The starting design was an 81-residue minibinder that rested two helices against ubiquitin-related modifier 1 homolog from Metakinetoplastina. All structures described here were computed models of the two proteins together, and all binding outcomes were predicted from them rather than measured.

Target sequence: MSNHNHITVQFAGGCELLFAKQTSLQLDGVVPTGTNLNGLVQLLKTNYVKERPDLLVDQTGQTLRPGILVLVNSCDAEVVGGMDYVLNDGDTVEFISTLHGG

Starting binder sequence: SKAEIVERNIRGLFERLQAVASKLGGVEPFIYYNLPSDDPFKVDFEVKYDSKDPEVLKEVEKLKKILQNSLKMIIENAKKQ

Predicted structure:
């Protein structure tokens, strides 16, 4: 019956500023089953970012900007498949900006 | 080999998390890790930093937790194969 997931998205390191200072979003019933992390980024860019999408995605608009670390359930996403990781129901995904001030 | 793949994944993890650690303002925490040549499953690490700022301490503890969880997953995935 359900073909959509319940996904919690969290932001840190300055990423929250792109989303009107929200540090957490609850995405219930809006993330289709089978969506990978890159698809989640597109969904966030299209439907949830409030300003400066150029600080979330690269100049092509198709990939996450370098310098943003992605965690899946408190684990570095690269360990579980990187941006091709297919989301599971109940996953928590965190985006942490690593943009250097120095 | 399987051991080489595990070592590469562990080294890549520490490199990525060192980039996160380097953003901590005027404090540049450094991740030291020991990857034994005879058993990569015995990897350990230490995060060194010079700060008593509660916000820095909080971020360092988060960094340690990410490292611990990620190492656990690398090791578990290697044992399944």
């Amino acid at each position: 019956m359900s073909n959509h997931n319940h996904i919690t998205v969290q932001f840190a390191g300055g990423c929250e500023l792109l989303f009107a200072k929200q540090t957490s979003l609850q995405l219930d019933g809006v993330v289709p089953t089978g969506t990978n992390l890159n698809g989640l980024v597109q969904l966030l860019k299209t439907n949830y970012v409030k300003e400066r999408p150029d600080l979330l995605v690269d100049q092509t608009g198709q990939t996450l900007r370098p310098g943003i670390l992605v965690l899946v359930n408190s684990c570095d996403a690269e360990v579980v498949g990187g941006m091709d990781y297919v989301l599971n129901d109940g996953d928590t995904v965190e985006f942490i900006s690593t943009l250097h001030g120095g | 080999s399987k051991a080489e793949i595990v070592e590469r994944n562990i080294r890549g993890l520490f490199e990525r998390l060192q980039a996160v650690a380097s953003k901590l303002g005027g404090v540049e925490p450094f991740i030291y890790y020991n990857l034994p040549s005879d058993d990569p499953f015995k990897v350990d690490f230490e995060v060194k930093y010079d700060s008593k700022d509660p916000e820095v301490l909080k971020e360092v503890e988060k960094l340690k937790k990410i490292l611990q969880n990620s190492l656990k997953m690398i090791i578990e995935n290697a044992k399944k194969q």

On the binder's first helix, L13 lay against target D76, while R16 formed a salt bridge with that aspartate and touched target E78. Binder V20 met target L69 and T98, and binder K23 hydrogen-bonded to the backbone of target G13 and S97. On the second helix, K62 paired with target E94, I66 rested on target L71, and N69 and S70 hydrogen-bonded to the target backbone at S74 and D76, respectively. Binder M73 and I74 both met target V79, with M73 also reaching target C75.

Each variant was built on, and compared with, the best design so far, called the template. Residues below belong to the binder unless assigned to the target.

The first variant carried F14H, and its predicted effect was positive. Neither side chain at this first-helix position made a lasting target contact, but R16 gained packing against target D76, and A19 against target T98. The benefit may therefore have been indirect, perhaps through a shift in how the helix sat. This variant became the template.

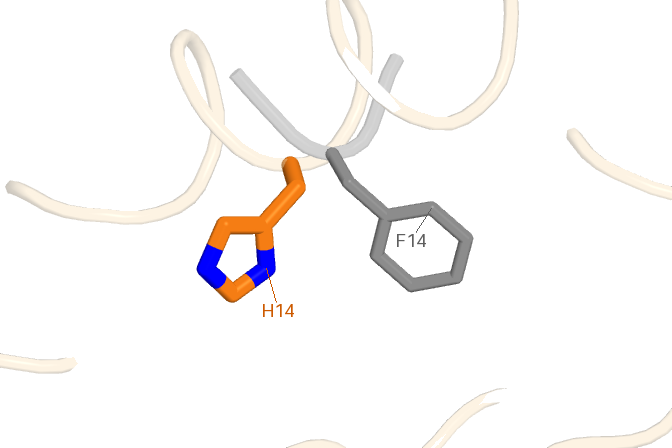
F14H, with no target residue near enough to draw; close-ups show old side chains in gray, new ones in orange and target residues in blue. In every panel, a dashed line is a polar contact in that particular model; the text follows the consensus of the predictions, so the two can differ.

Combining R16E with N69S had a strongly negative predicted effect. In the template, R16 paired with target D76, while N69 bonded to the backbone of target N73 and touched target C75. The variant could not be placed reliably. Glutamate would probably be repelled by target D76 and E78, although the shorter serine may also have contributed.

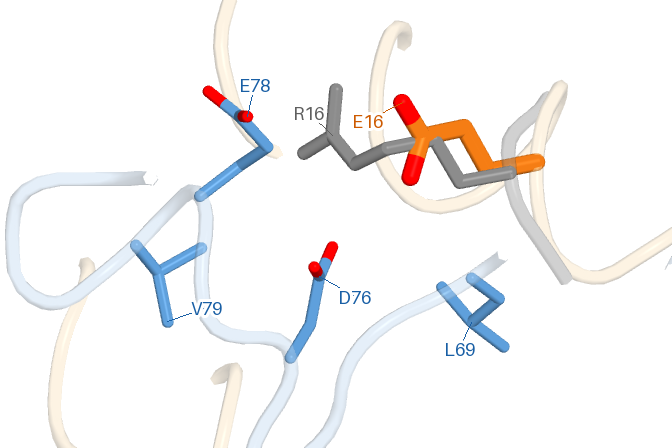
R16E laid onto the template's pose, with target L69, D76, E78 and V79.

For K62R with I74F, the predicted effect was negative. Arginine kept the salt bridge to target E94, but phenylalanine only grazed target V79, against which isoleucine had packed. N69 also lost its contact with target C75. New contacts from K23 to target S97 and L99 apparently did not compensate.

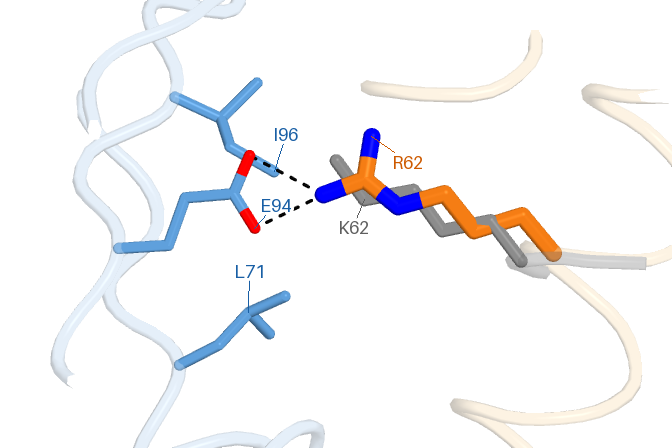
K62R with target L71, E94 and I96.

R16Y and A19S together gave a strongly negative prediction, and no dependable binding mode emerged. Tyrosine lacks the charge that had paired R16 with target D76, while serine added a polar group where A19 had met target T98. Loss of the salt bridge seemed the likelier cause.

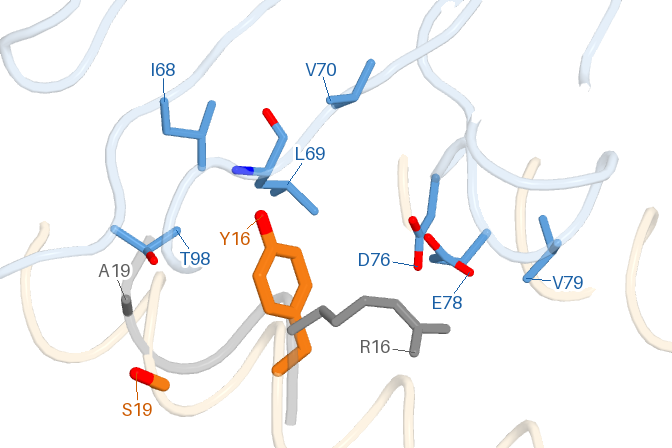
R16Y and A19S laid onto the template's pose, with target residues including D76, E78 and T98.

The predicted effect of N69L with S70N was also strongly negative, leaving the binder's position uncertain. Both original residues had hydrogen-bonded to the target backbone. A leucine side chain cannot do so, and asparagine may have been too large for serine's place beside target D76.

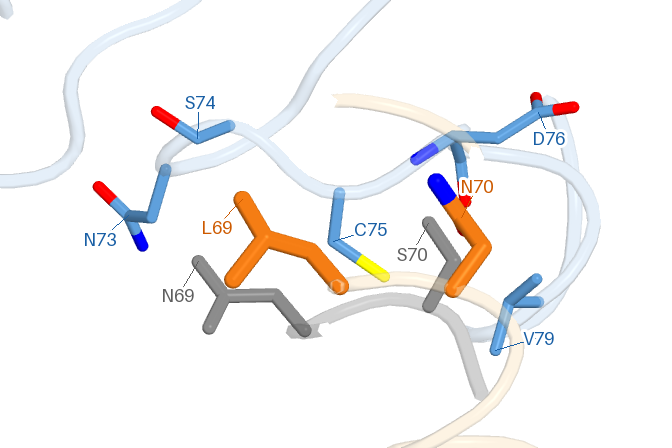
N69L and S70N with target N73, S74, C75, D76 and V79.

The loop replacement S37I was essentially neutral in the prediction. Neither serine nor isoleucine engaged the target consistently, and the template was kept.

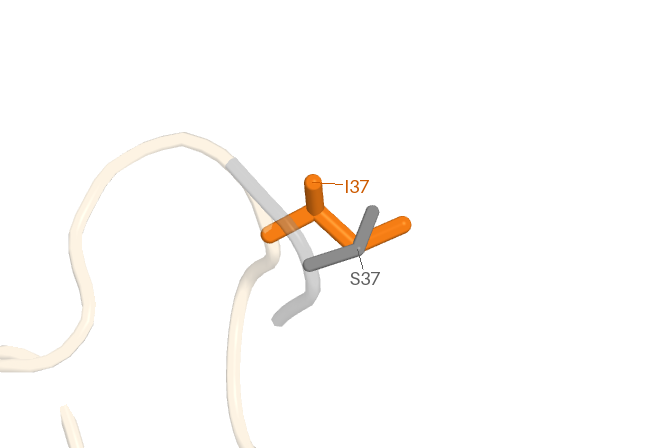
S37I, with no target residue within drawing range.

Pairing A19S with V20S made little predicted difference. S19 only brushed target T98, S20 lay against target L69 whereas valine had met target I96, and K23 lost its bond to target S97. This stretch appeared to tolerate small polar residues, which pointed to R16Y as the damaging replacement in the earlier pair. Neither serine was retained.

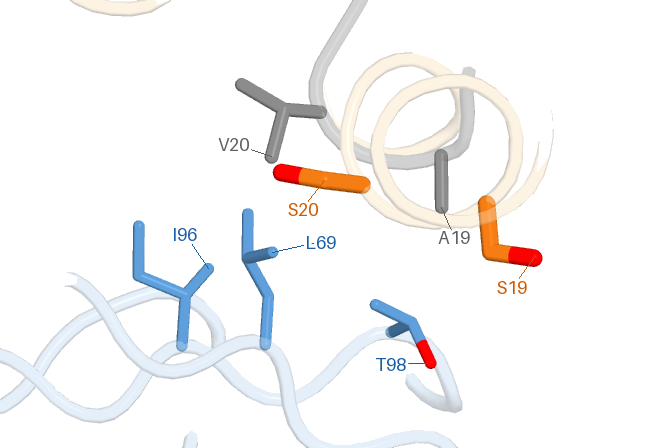
A19S and V20S with target L69, I96 and T98.

R16F with A19G had a strongly negative predicted effect, and the model found no convincing arrangement. Phenylalanine could not replace the salt bridge to target D76. Glycine removed the methyl group that had touched target T98 and may also have loosened the helix.

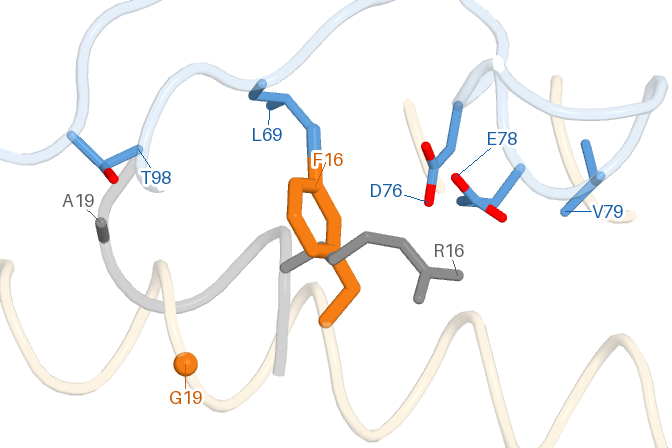
R16F and A19G with target L69, D76, E78, V79 and T98.

When K23N was combined with I66K, the prediction was strongly negative and the complex poorly defined. Asparagine has less reach than the lysine that had bonded to target G13 and S97, and K66 put a charge where isoleucine had covered hydrophobic target L71. Either could have been responsible.

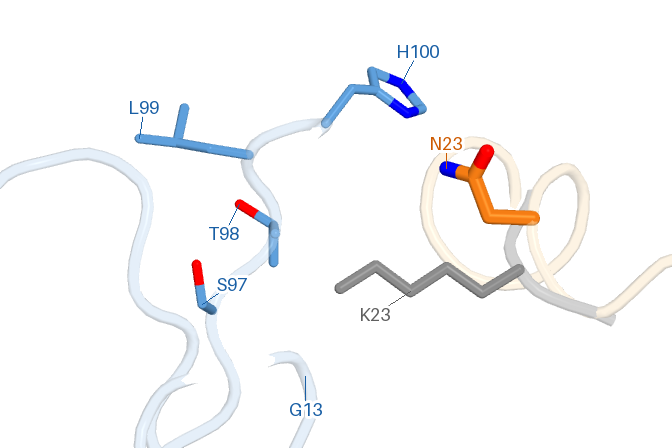
K23N laid onto the template's pose, with target G13, S97, T98, L99 and H100.

L13R with I66T likewise produced a strongly negative predicted effect, without a trustworthy placement. Two hydrophobic side chains, which had rested on target D76 and L71 respectively, were lost at once, so this variant could not separate their roles.

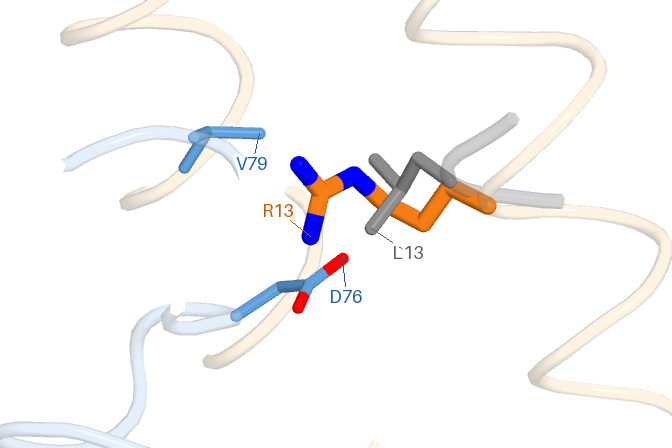
L13R laid onto the template's pose, with target D76 and V79.

On its own, L13R was still strongly negative in the prediction, showing that it sufficed to unsettle the modeled complex. Arginine might seem a natural partner for target D76, but that aspartate was already paired with R16. A second long, positive side chain may have crowded a site that leucine fitted well.

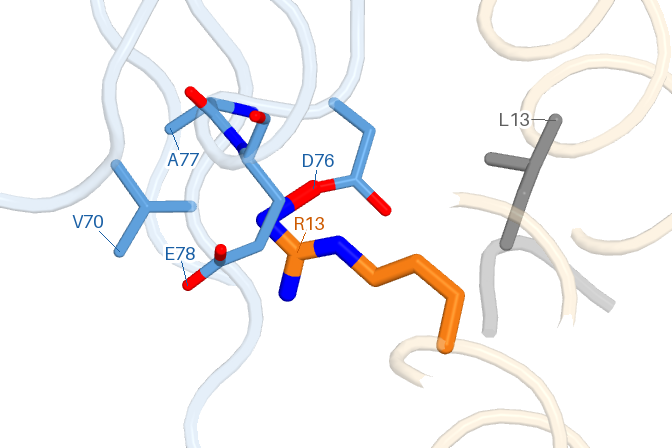
L13R with target V70, D76, A77 and E78.

The variant carrying L13V and R16Q had a strongly negative predicted effect and no well-defined position on the target. Both first-helix contacts with target D76 were altered: valine is shorter than leucine and less favorable in helices, and glutamine can form hydrogen bonds but not a salt bridge.

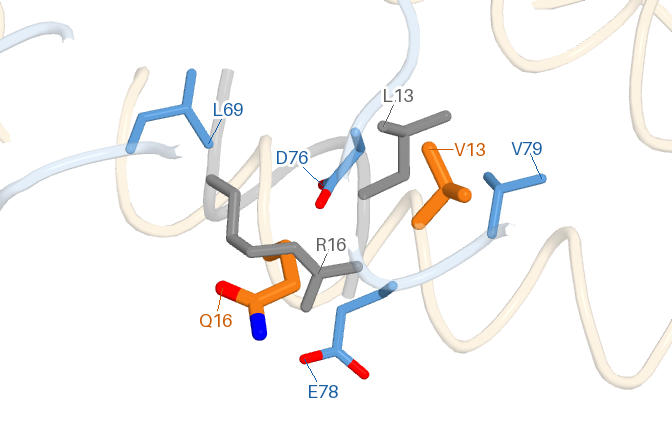
L13V and R16Q with target L69, D76, E78 and V79.

For S1D with K23A, the predicted effect was about neutral. Position 1 had no persistent target contact in either form. The lysine's hydrogen bonds disappeared, but A23 touched target T98 and made a backbone hydrogen bond to target H100, while L17 reached target L69. The lysine thus seemed dispensable, casting more suspicion on I66K in the earlier pair. The template stayed unchanged.

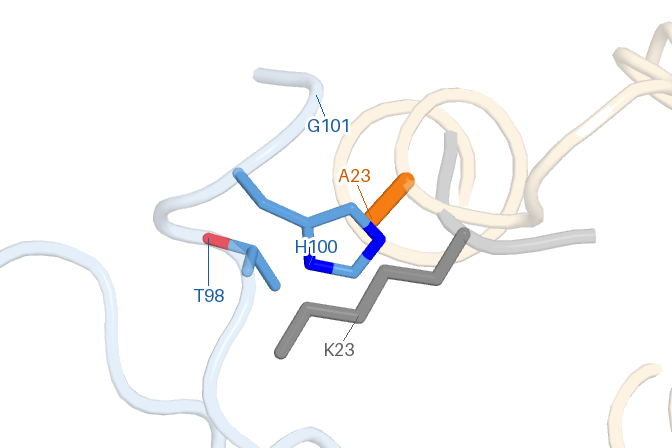
K23A, with the earlier binder laid onto the new pose, beside target T98, H100 and G101.

N9A and Y32P together had a positive predicted effect. Neither position held a target contact before or after, so the contacts did not explain the gain. Alanine may have stabilized the first helix, or proline stiffened its loop. Both replacements joined F14H in the template.

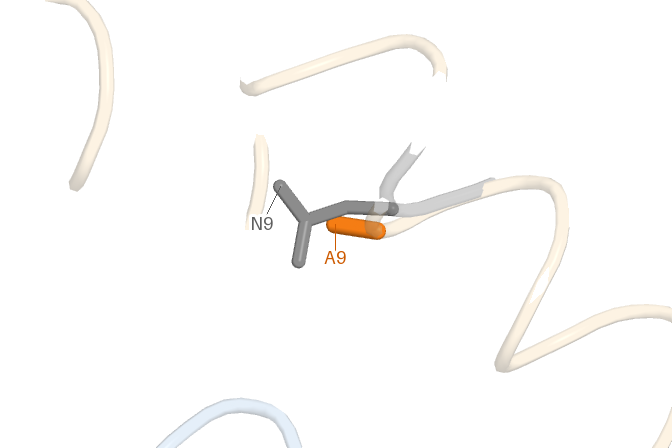
N9A, with no target residue close enough to show.

On this template, L13N gave a strongly negative prediction, and the binder could not be positioned with confidence. Asparagine is close to leucine in size but polar, suggesting that the contact with target D76 depended on leucine's nonpolar shape or its support of the helix.

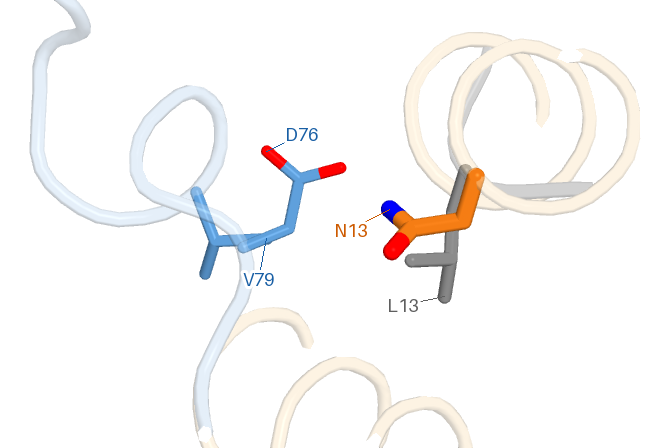
L13N with target D76 and V79.

The predicted effect of K62R alone was negative. The salt bridge to target E94 persisted, so no lost contact accounted for the result; arginine's broader charged group may simply have fitted less well. The earlier decline with K62R and I74F therefore could not be assigned to phenylalanine.

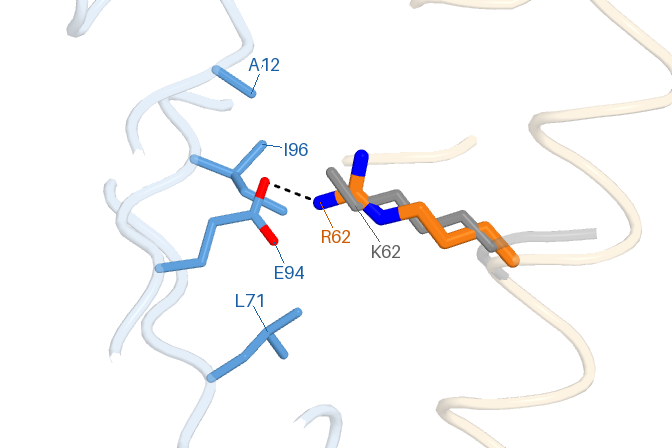
K62R with target A12, L71, E94 and I96.

Introducing F30V with M73Q had a positive predicted effect. Strand position 30 stayed out of the interface. Whereas M73 had touched only target V79 in the template, glutamine lay against target C75, V79 and V80. An amide may suit this site if it is partly exposed, although an indirect benefit from F30V remained possible. Both replacements entered the template.

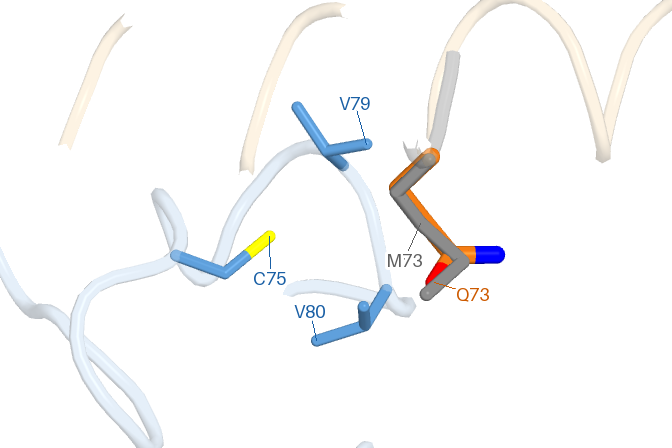
M73Q with target C75, V79 and V80.

R16M with S70D was strongly negative in the prediction and yielded no reliable complex. Methionine might mimic arginine's packing against target L69, but not its salt bridge. Aspartate brought a negative charge to where S70 had bonded to the backbone of target D76, itself acidic.

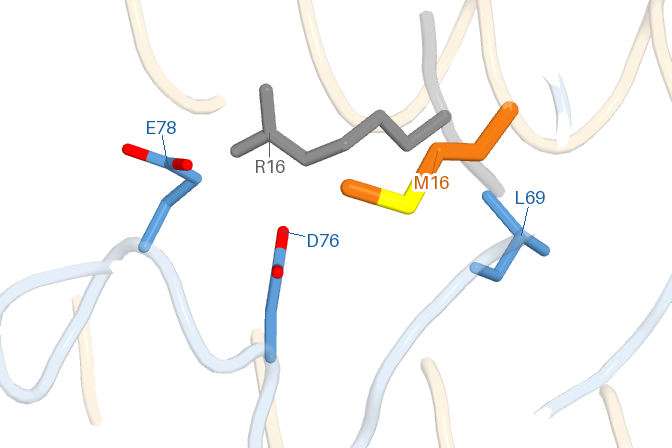
R16M with target L69, D76 and E78.

The best design overall carried N9A, F14H, F30V, Y32P and M73Q. Their combined predicted effect relative to the start was strongly positive, and the interface was modeled with confidence. It included contacts absent at the start, among them K65 against target S74 and a hydrogen bond from N77 to the backbone of target V79.

Final binder sequence: SKAEIVERAIRGLHERLQAVASKLGGVEPVIPYNLPSDDPFKVDFEVKYDSKDPEVLKEVEKLKKILQNSLKQIIENAKKQ

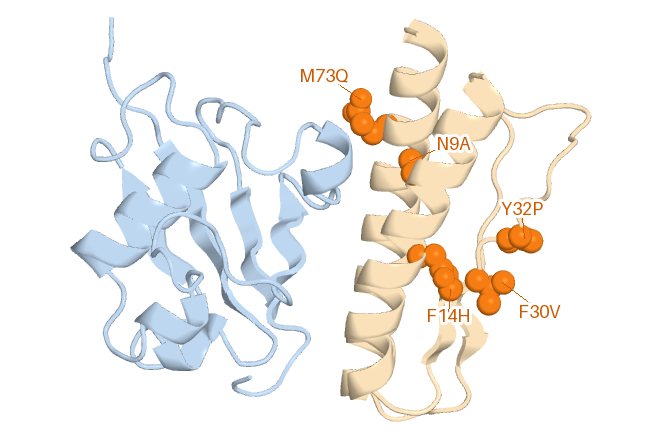
The final complex, with the target in pale blue, the binder in pale orange and side chains that differ from the start as orange spheres.

Overall, the predictions favored a binder that surrounded target D76 with leucine at 13, positively charged arginine at 16 and a small hydrogen-bonding serine at 70. The evidence was most direct for L13, where single replacements were strongly negative. Every variant lacking R16 or S70 fared as badly, though each carried a second change. Along the second helix, the predictions preferred lysine over arginine at 62, opposite target E94. Paired replacements also supported hydrophobic isoleucine at 66 against target L71, asparagine at 69, and glutamine at 73 beside target C75, V79 and V80.

Positions 19, 20 and 23 accepted certain small residues, and positions outside the interface were worth varying, since they supplied four of the five retained replacements. The predictions argued against polar or charged residues at 13 and 66, loss of the positive charge at 16, and acidic side chains facing target D76 and E78.